Designing a minibinder for a CpsD/CapB family tyrosine-protein kinase

The starting design is an 82-residue minibinder that lays one strand and two helices against a CpsD/CapB family tyrosine-protein kinase from Bacillaceae. All structures and binding changes here are computed, not measured.

Target sequence: MVRRMIEKSLITLKRPQSIIAEQYSNIRTNIEFSMYEHNAKTIVVTSPTAGEGKSTMITNLAFSLAQEGKKVLIIDSNVRHPSIHHYFKMKNVVGLTNVLVGQKPLSEAITITEHNIAVITSGPIPANSTQLFASSVMIELLDAVKEQFDVVLLDSAPVLEGMDTKTFAGRCDGVILVVSRGKTENDEAIEAKQILDVAKANVMGIVLNAKTNSFLKRRHRGFFQV

Starting design: MKFVFLKLSKKLKEALKEEVKSEKLLEEAANFLFSQIVKVAENDEEAKEIAKEAIELYKKLFGEENKDFVEFLEEYFERNFS

Folding the sequences together gives this model.
């Protein structure tokens, strides 16, 4: 299979990329400092439940890091509900699951985009993703990408939805847990944190997505709009 | 974008665990959170709401050994929003 080398914009809309990178500069700086404190290269980005804004945060964080000159890899490890290929307008034919099942080498799953941004899409939906994430191939993949990139961001399934994130998060250098404003009163964030702690994941910090009211404002304005 | 990063530095964790309060470390950690909230909030009322939710996350997610830090945060924000 010919290695796929696709020049892609980092996000589905080129115009917003430069503006988005500026908007993310503060959170990027704070996360970078935490990565330095933890000596962390492989970072899982997850959330307690779906719809907390993790995929949007991870893609914009990656773009901001790349504009700073970092070699960034994004891995879509949310293999049952993948989204990263949409953000980069890529096909999702060869990706993470192909590597984990031994069907393709890692080098064929990496799509290099412009300016030090690389992507591994999820690949085909596997029959048993948890088993793949538990495998020695996953460990070898994580070790290999740490050698090739300055930052590796894994977009991971919500902690409370299946066993995938719990299974591999402790093998990564750090975890960032994204929690939406308005959901901080729920026990779901506590449950997710407990699961990550049991998995011995290094939770480096929590990102509060304070723009949850934008979702409610969307519904209120339009019927409720932003 | 309105993202606020909540952390508990390794130095502060060690100080809290050993029951040795360092007002400098507590104030540095509180200011780290406060400065982010001020930058993303559109007004004082939104800043207070975000601060309340951030403190709740610290209380719930960073463990019982952080009680002194949570109490410090509550006093810090009350002082800085009054």
């Amino acid at each position: 299979m010919v290695r796929r080398m696709i020049e892609k914009s980092l996000i589905t809309l080129k115009r917003p990329q430069s503006i988005i990178a500026e908007q993310y500069s503060n959170i990027r700086t704070n996360i970078e400092f935490s990565m330095y404190e933890h000596n962390a290269k492989t970072i899982v980005v997850t959330s307690p439940t779906a719809g907390e804004g993790k995929s949007t945060m991870i893609t914009n964080l990656a773009f901001s890091l790349a504009q700073e000159g970092k070699k960034v890899l994004i891995i879509d490890s949310n293999v049952r509900h993948p989204s990263i290929h949409h953000y980069f307008k890529m096909k999702n034919v060869v990706g993470l699951t192909n590597v984990l099942v031994g069907q393709k080498p890692l080098s064929e799953a990496i799509t290099i985009t412009e300016h030090n941004i690389a992507v591994i899409t999820s690949g085909p939906i596997p029959a048993n993703s948890t088993q793949l994430f538990a495998s020695s191939v996953m460990i070898e993949l994580l070790d290999a990408v740490k050698e090739q990139f300055d930052v590796v961001l894994l977009d991971s399934a919500p902690v409370l939805e299946g066993m995938d994130t719990k299974t591999f998060a402790g093998r990564c250098d750090g975890v960032i847990l994204v929690v939406s404003r308005g959901k901080t009163e729920n026990d779901e964030a506590i449950e997710a944190k407990q699961i990550l702690d049991v998995a011995k994941a290094n939770v480096m910090g929590i990102v509060l997505n304070a723009k949850t009211n934008s979702f409610l404002k969307r519904r209120h304005r339009g019927f409720f709009q932003v | 974008m309105k993202f606020v990063f909540l952390k508990l530095s390794k130095k502060l964790k060690e100080a809290l665990k050993e029951e040795v309060k360092s007002e400098k470390l507590l104030e540095e950690a509180a200011n780290f959170l406060f400065s982010q909230i001020v930058k993303v909030a559109e007004n004082d009322e939104e800043a207070k709401e975000i601060a309340k939710e951030a403190i709740e996350l610290y209380k719930k997610l960073f463990g019982e050994e952080n009680k002194d830090f949570v109490e410090f945060l509550e006093e810090y924000f009350e002082r800085n929003f009054s």

Binder Lys2, Val4 and Leu6 pair with the backbone of target Ala210, Leu208 and Ile206, while binder Phe3 and Phe5 rest around target Ile27 and Val207. The binder's second helix meets target Asn26 and Asn30. Its third offers glutamates to target Arg181 and hydrophobic side chains to the surface around target Ile206.

Round 1. Problem: Binder Lys10, with no lasting contact, goes to Pro; Lys39, against target Asn26, to Leu; and Glu53, bonded to target Arg181, Gly182 and Thr184, to Asp. Is the predicted binding weaker? Solution: Yes, weaker, so the starting design remains the current lead. Pro10 meets target Glu37 and His38, and Leu39 adds target Glu22 and Gln23. Asp53 keeps the salt bridge but loses the hydrogen bonds. Its shorter reach may matter, though no edit is isolated.

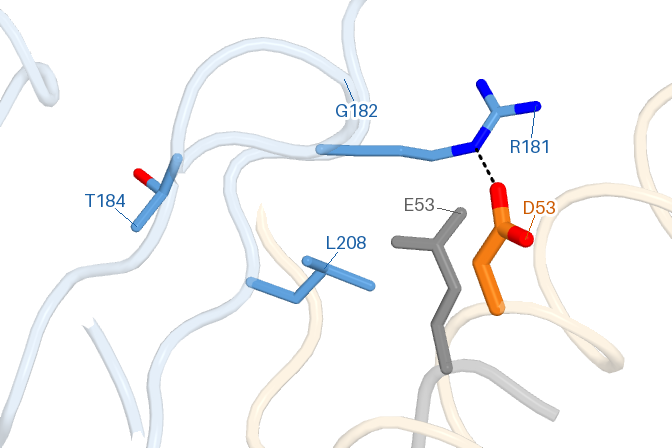
Binder Glu53 to Asp, old side chain gray and new orange, with target Arg181, Gly182 and Thr184 in blue. The close-ups each come from a single predicted structure, whose polar contacts are dashed; the text goes by what most predictions agree on, which may be fewer bonds.

Round 2. Problem: The binder edits are Glu46 to Arg, Glu53 to Gly and Leu57 to Phe. Both glutamates pair with target Arg181; the leucine touches target Val179, Thr184 and Leu208. Describe the predicted binding consequence briefly. Solution: Steep decline. No reliable bound arrangement emerges. Removing two negative charges and adding a positive one beside an arginine plausibly hurts, and phenylalanine may crowd its site.

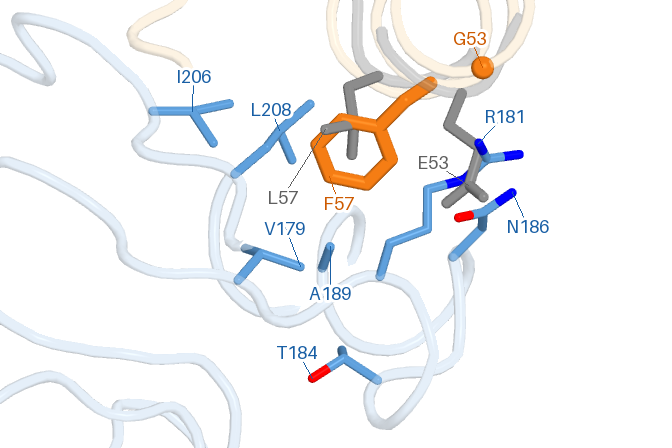
Binder Leu57 to Phe and Glu53 to Gly, with target Val179, Arg181, Thr184 and Leu208.

Round 3. Problem: Binder Lys7, grazing target Phe33, Glu37 and Met204, goes to Glu; Gln36, hydrogen-bonded to target Asn30, to Phe; and Glu53, paired with target Arg181, to Pro. Is a binding gain or loss expected? Solution: A loss. Glu7 touches target Gly205, while Phe36 and Pro53 lean on target Asn30 and Arg181 without the former polar bonds. Those losses may contribute, as may proline's tendency to disrupt helices.

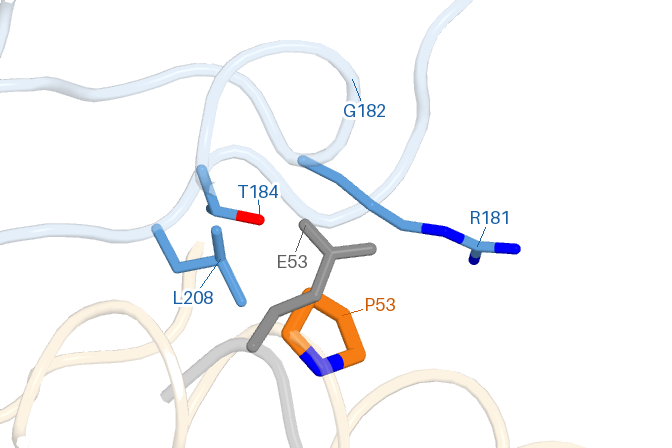
Binder Glu53 to Pro, with target Arg181, Gly182 and Thr184.

Round 4. Problem: Binder Glu53, paired with target Arg181, goes to Tyr, and Leu61, nestled among target Ala189, Ile190, Lys193 and Ile206, to Lys. Say whether this raises predicted binding. Solution: It doesn't; it lowers it sharply. The binder cannot be placed with confidence. Tyrosine lacks the charge for a salt bridge, and lysine probably suits a largely hydrophobic patch poorly.

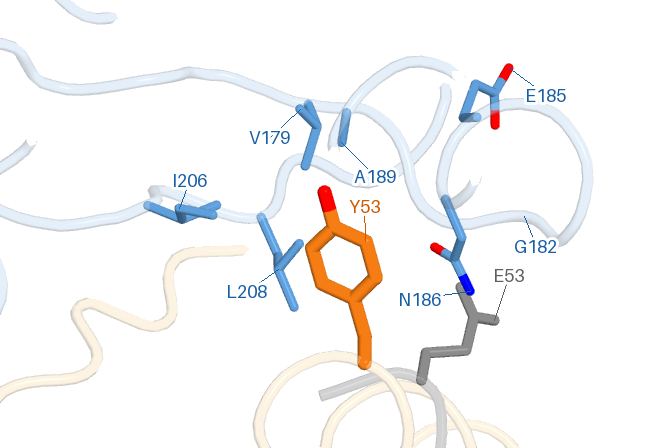
Binder Glu53 to Tyr, with target Val179, Gly182, Glu185 and Leu208.

Round 5. Problem: The binder edits are Met1 to Gln, Leu8 to Asn and Lys10 to Pro. Only Met1 has a steady partner, target Tyr24. Would this variant be preferred over the current lead? Solution: Yes, it is predicted to bind better, and all three edits carry forward. The binder shifts. Gln1 hydrogen-bonds to target Gln23 and Asn209, Asn8 bonds to target His38, Val203 and Met204, and Pro10 rests on target Glu37 and His38. Longer strand pairing may explain the gain, although credit cannot be divided. The gain comes despite binder Glu46 losing its salt bridge and Glu53 its bond to target Gly182.

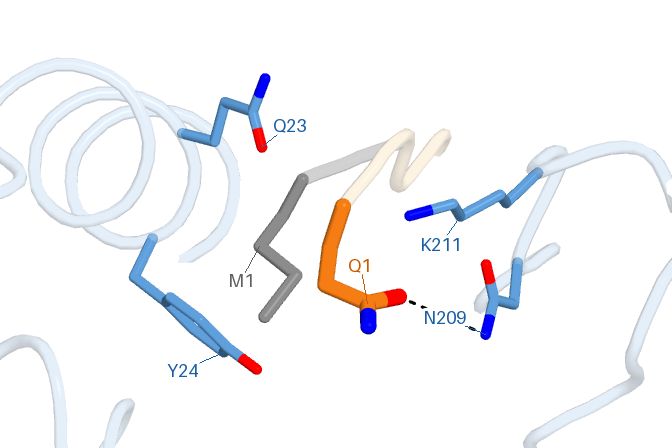
Binder Met1 to Gln, with target Gln23, Tyr24 and Asn209.

Round 6. Problem: Binder Phe5, surrounded by target residues including Ile27, Ile31, Ser34 and Val207, goes to Tyr, and Ala54, grazing target Leu208, to Ser. Does this weaken modelled binding? Solution: No, it is about unchanged, and neither edit is kept. Tyr5 retains most packing and hydrogen-bonds to target Ser34 and the Met204 backbone; Ser54 stays marginal. The new bonds may merely repay the cost of burying a hydroxyl.

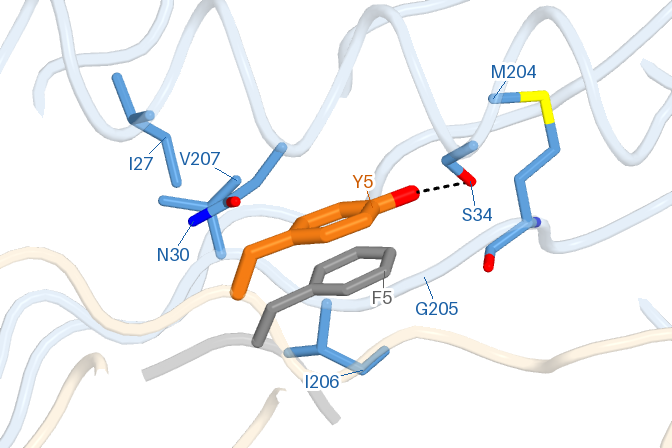
Binder Phe5 to Tyr, with target Ile27, Ser34, Met204 and Val207.

Round 7. Problem: Binder Ala54, beside target Leu208, goes to Ser, and Leu61, on target Ala189, Ile190, Lys193 and Ile206, to Ile. Describe the predicted binding consequence. Solution: Negligible. The current lead stays. Ile61 covers the same residues, though without the backbone hydrogen bond to target Lys193. A similarly sized hydrophobic side chain apparently suffices.

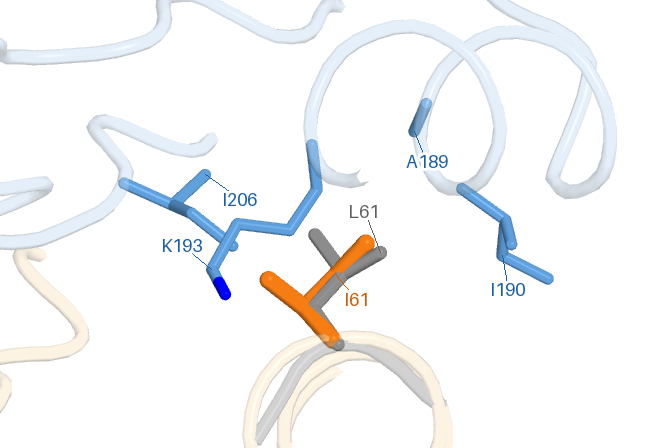
Binder Leu61 to Ile, with target Ala189, Ile190, Lys193 and Ile206.

Round 8. Problem: Binder Glu46, now only brushing target Arg181, goes to Lys, and Phe62, against target Lys193, Val203 and Ile206, to Arg. Would this be a gain or a loss for predicted binding? Solution: A large loss. No dependable placement is found. Both edits bring positive charge near positive target residues, and Arg62 probably sacrifices hydrophobic packing too.

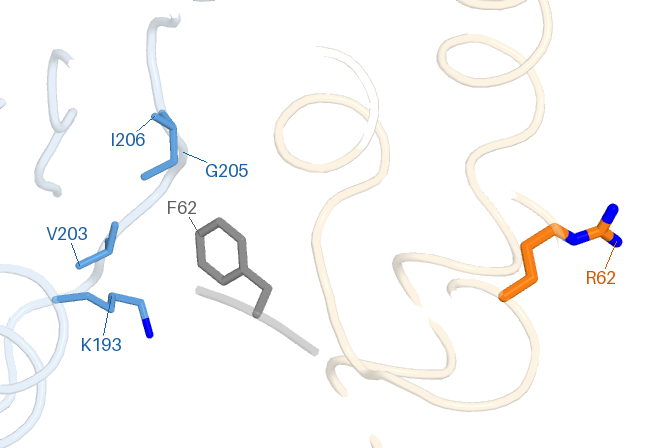
Binder Phe62 to Arg, overlaid on the earlier design's pose, with target Lys193, Val203 and Ile206.

Round 9. Problem: Binder Asn8, bonded to target His38, Val203 and Met204, goes to Gln; Glu46, near target Arg181, to His; and Glu65, salt-bridged to target Lys193, to Phe. Say whether computed binding rises. Solution: It doesn't; it falls. Gln8 keeps its backbone bonds but loses the bond to target Val203 and the packing against Met204. His46 reaches target Thr212, and Phe65 finds no lasting partner. A poorer fit of the longer amide, or the lost salt bridge, could be responsible.

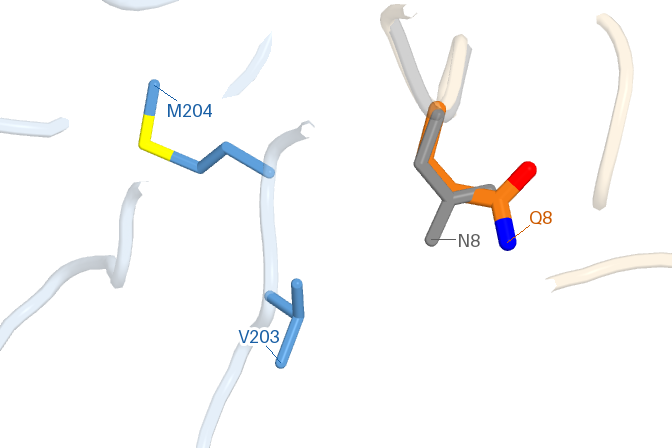
Binder Asn8 to Gln, with target Val203 and Met204.

Round 10. Problem: The binder edits are Val4 to Ile, Leu6 to Val and Phe62 to Tyr. The first two positions pair with target Leu208 and Ile206; the third touches target Lys193, Val203 and Ile206. Would this variant be preferred? Solution: No, the current lead is predicted to bind far better. Strand pairing survives, but the binder shifts, Tyr62 loses target Val203, and binder Gln1 and Asn8 lose side-chain hydrogen bonds. Altered packing may displace the strand; which edit does so is unclear.

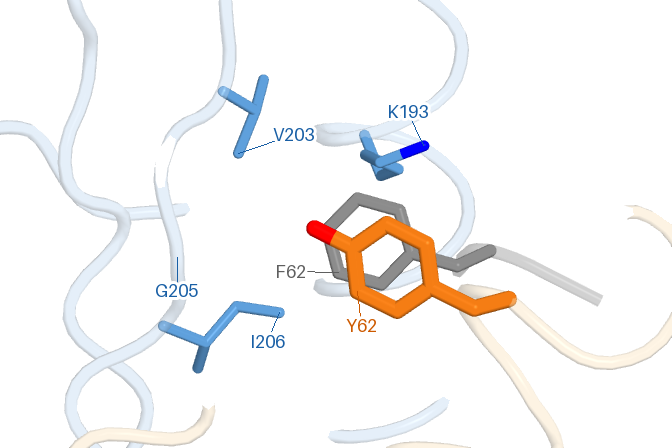
Binder Phe62 to Tyr, with target Lys193, Val203 and Ile206.

Round 11. Problem: Binder Ala29, without a regular target partner, goes to Phe, and Lys60, against target Asn186 and Ile190, to Asn. Does this make a weaker binder? Solution: No, a stronger one by prediction, and both edits join the current lead. Phe29 only skims target Glu37, Asn60 keeps target Ile190, and binder Leu57 regains target Leu208, while binder Gln1, Phe3 and Phe5 shed some contact. These changes do not clearly explain the gain.

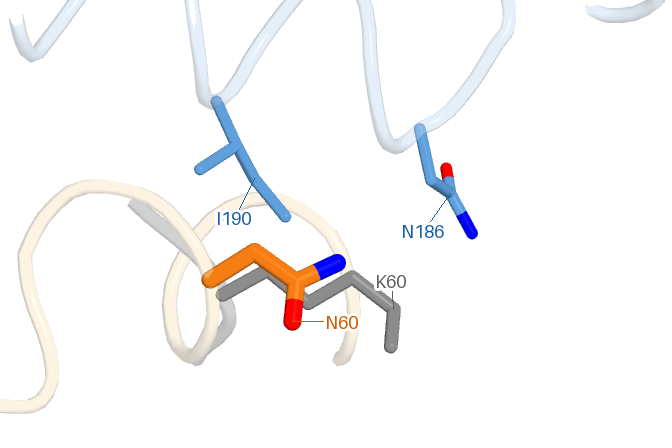
Binder Lys60 to Asn, with target Asn186 and Ile190.

Round 12. Problem: Binder Glu56, hydrogen-bonded to target Asn186, goes to Gln, and Leu61, in the patch around target Ile190 and Ile206, to Lys. Sum up the predicted binding consequence. Solution: Severe decline. The bound position is uncertain. Both Lys61 variants fare badly whereas isoleucine is tolerated, suggesting that this patch disfavors a positive charge, although lysine is never tried alone.

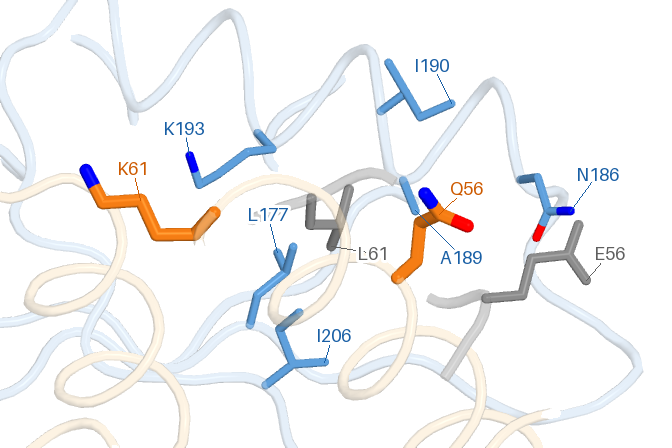
Binder Leu61 to Lys and Glu56 to Gln, overlaid on the earlier design's pose, with target Asn186, Ile190, Lys193 and Ile206.

Round 13. Problem: Binder Gln1, now loosely touching target Gln23, Tyr24, Asn209 and Lys211, goes to Met; Val4, paired with target Leu208, to Ile; and Asn8, bonded to target His38, Val203 and Met204, to Pro. Is a binding gain or loss expected? Solution: A loss. Met1 remains loose and Ile4 adds packing against target Leu208, but Pro8 only rests on target Met204. Proline has neither a backbone NH nor a side-chain amide, so the vanished hydrogen bonds are a likely cause.

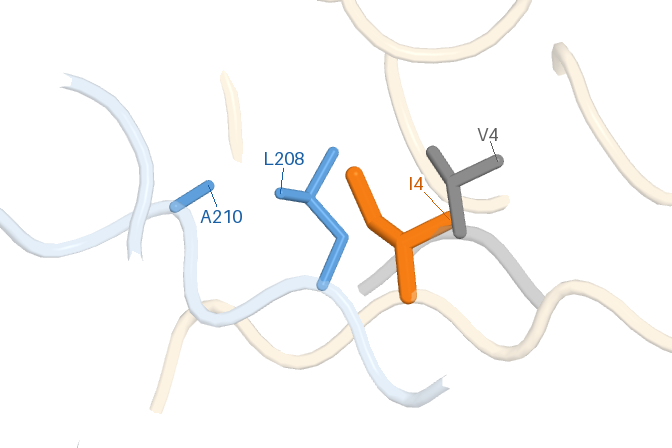
Binder Val4 to Ile, with target Leu208 and Ala210.

Round 14. Problem: Binder Lys2, on target Ala210 and Lys211, goes to Glu; Val4, paired with target Leu208, to Trp; and Glu42, with no persistent contact, to Trp. Say whether this raises modelled binding. Solution: It doesn't; it lowers it greatly. Glu2 meets target Gln23, Trp4 covers target Leu208 and Ala210, and Trp42 reaches target Leu216 and Lys217. However, binder Phe5, Asn8 and Ile50 lose packing against target Ile27, Met204 and Ala210, respectively. Bulk at position 4 may disturb the neighboring fit.

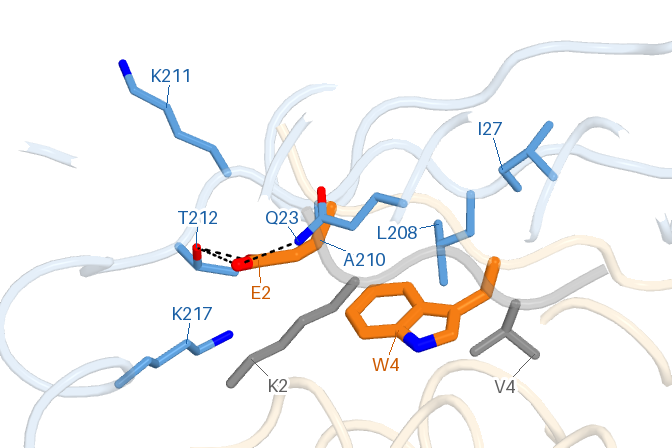
Binder Lys2 to Glu and Val4 to Trp, with target Gln23, Leu208, Ala210 and Lys211.

Round 15. Problem: Binder Asn8, bonded to target His38, Val203 and Met204, goes to Ser; Ala54, grazing target Leu208, to Phe; and Glu56, bonded to target Asn186, to Gln. Would this variant be preferred? Solution: No, the current lead is expected to bind much better. Ser8 still bonds to target Val203 and Met204 but not His38, Phe54 presses on target Leu208, and Gln56 merely brushes target Phe223. The binder shifts, and its Lys2, Phe5 and Leu6 lose some packing, perhaps because Phe54 acts as a wedge.

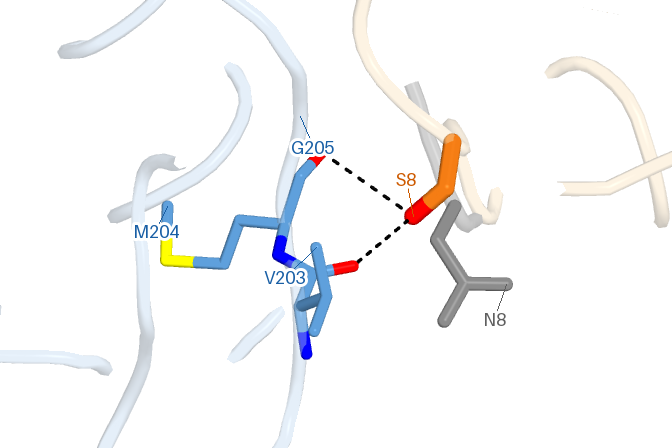
Binder Asn8 to Ser, with target Val203, Met204 and Gly205.

The best design overall comes from round 11 and is predicted to bind better than the start, with a confidently modelled interface. It carries Met1 to Gln, Leu8 to Asn, Lys10 to Pro, Ala29 to Phe and Lys60 to Asn.

Final design: QKFVFLKNSPKLKEALKEEVKSEKLLEEFANFLFSQIVKVAENDEEAKEIAKEAIELYKNLFGEENKDFVEFLEEYFERNFS

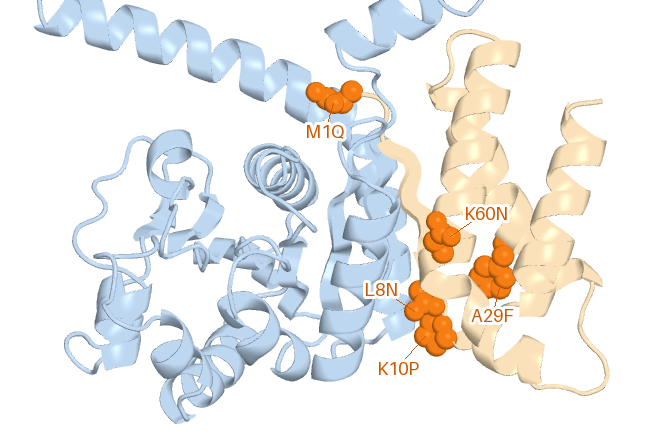
The whole final complex, target pale blue and binder pale orange, with side chains that differ from the start as orange spheres.

The predictions favor a binder strand paired along target Met204 to Ala210. Binder Phe3 and an aromatic at position 5, Phe or Tyr, supply packing, while Asn8 extends the hydrogen bonding and Pro10 sits against target Glu37 and His38. On the binder's helices, they favor Gln36 facing target Asn30, Glu53 facing target Arg181, and hydrophobic Leu57, Leu or Ile at 61, and Phe62 around target Ile206.

Because edits always come in groups, the warnings are inferences. The predictions disfavor positive charge at binder positions 46, 61 and 62, replacement of Glu53 or Asn8, enlargement of Val4, and a bulky ring at position 54. They also favor preserving the strand's fit over adding contacts that disturb it.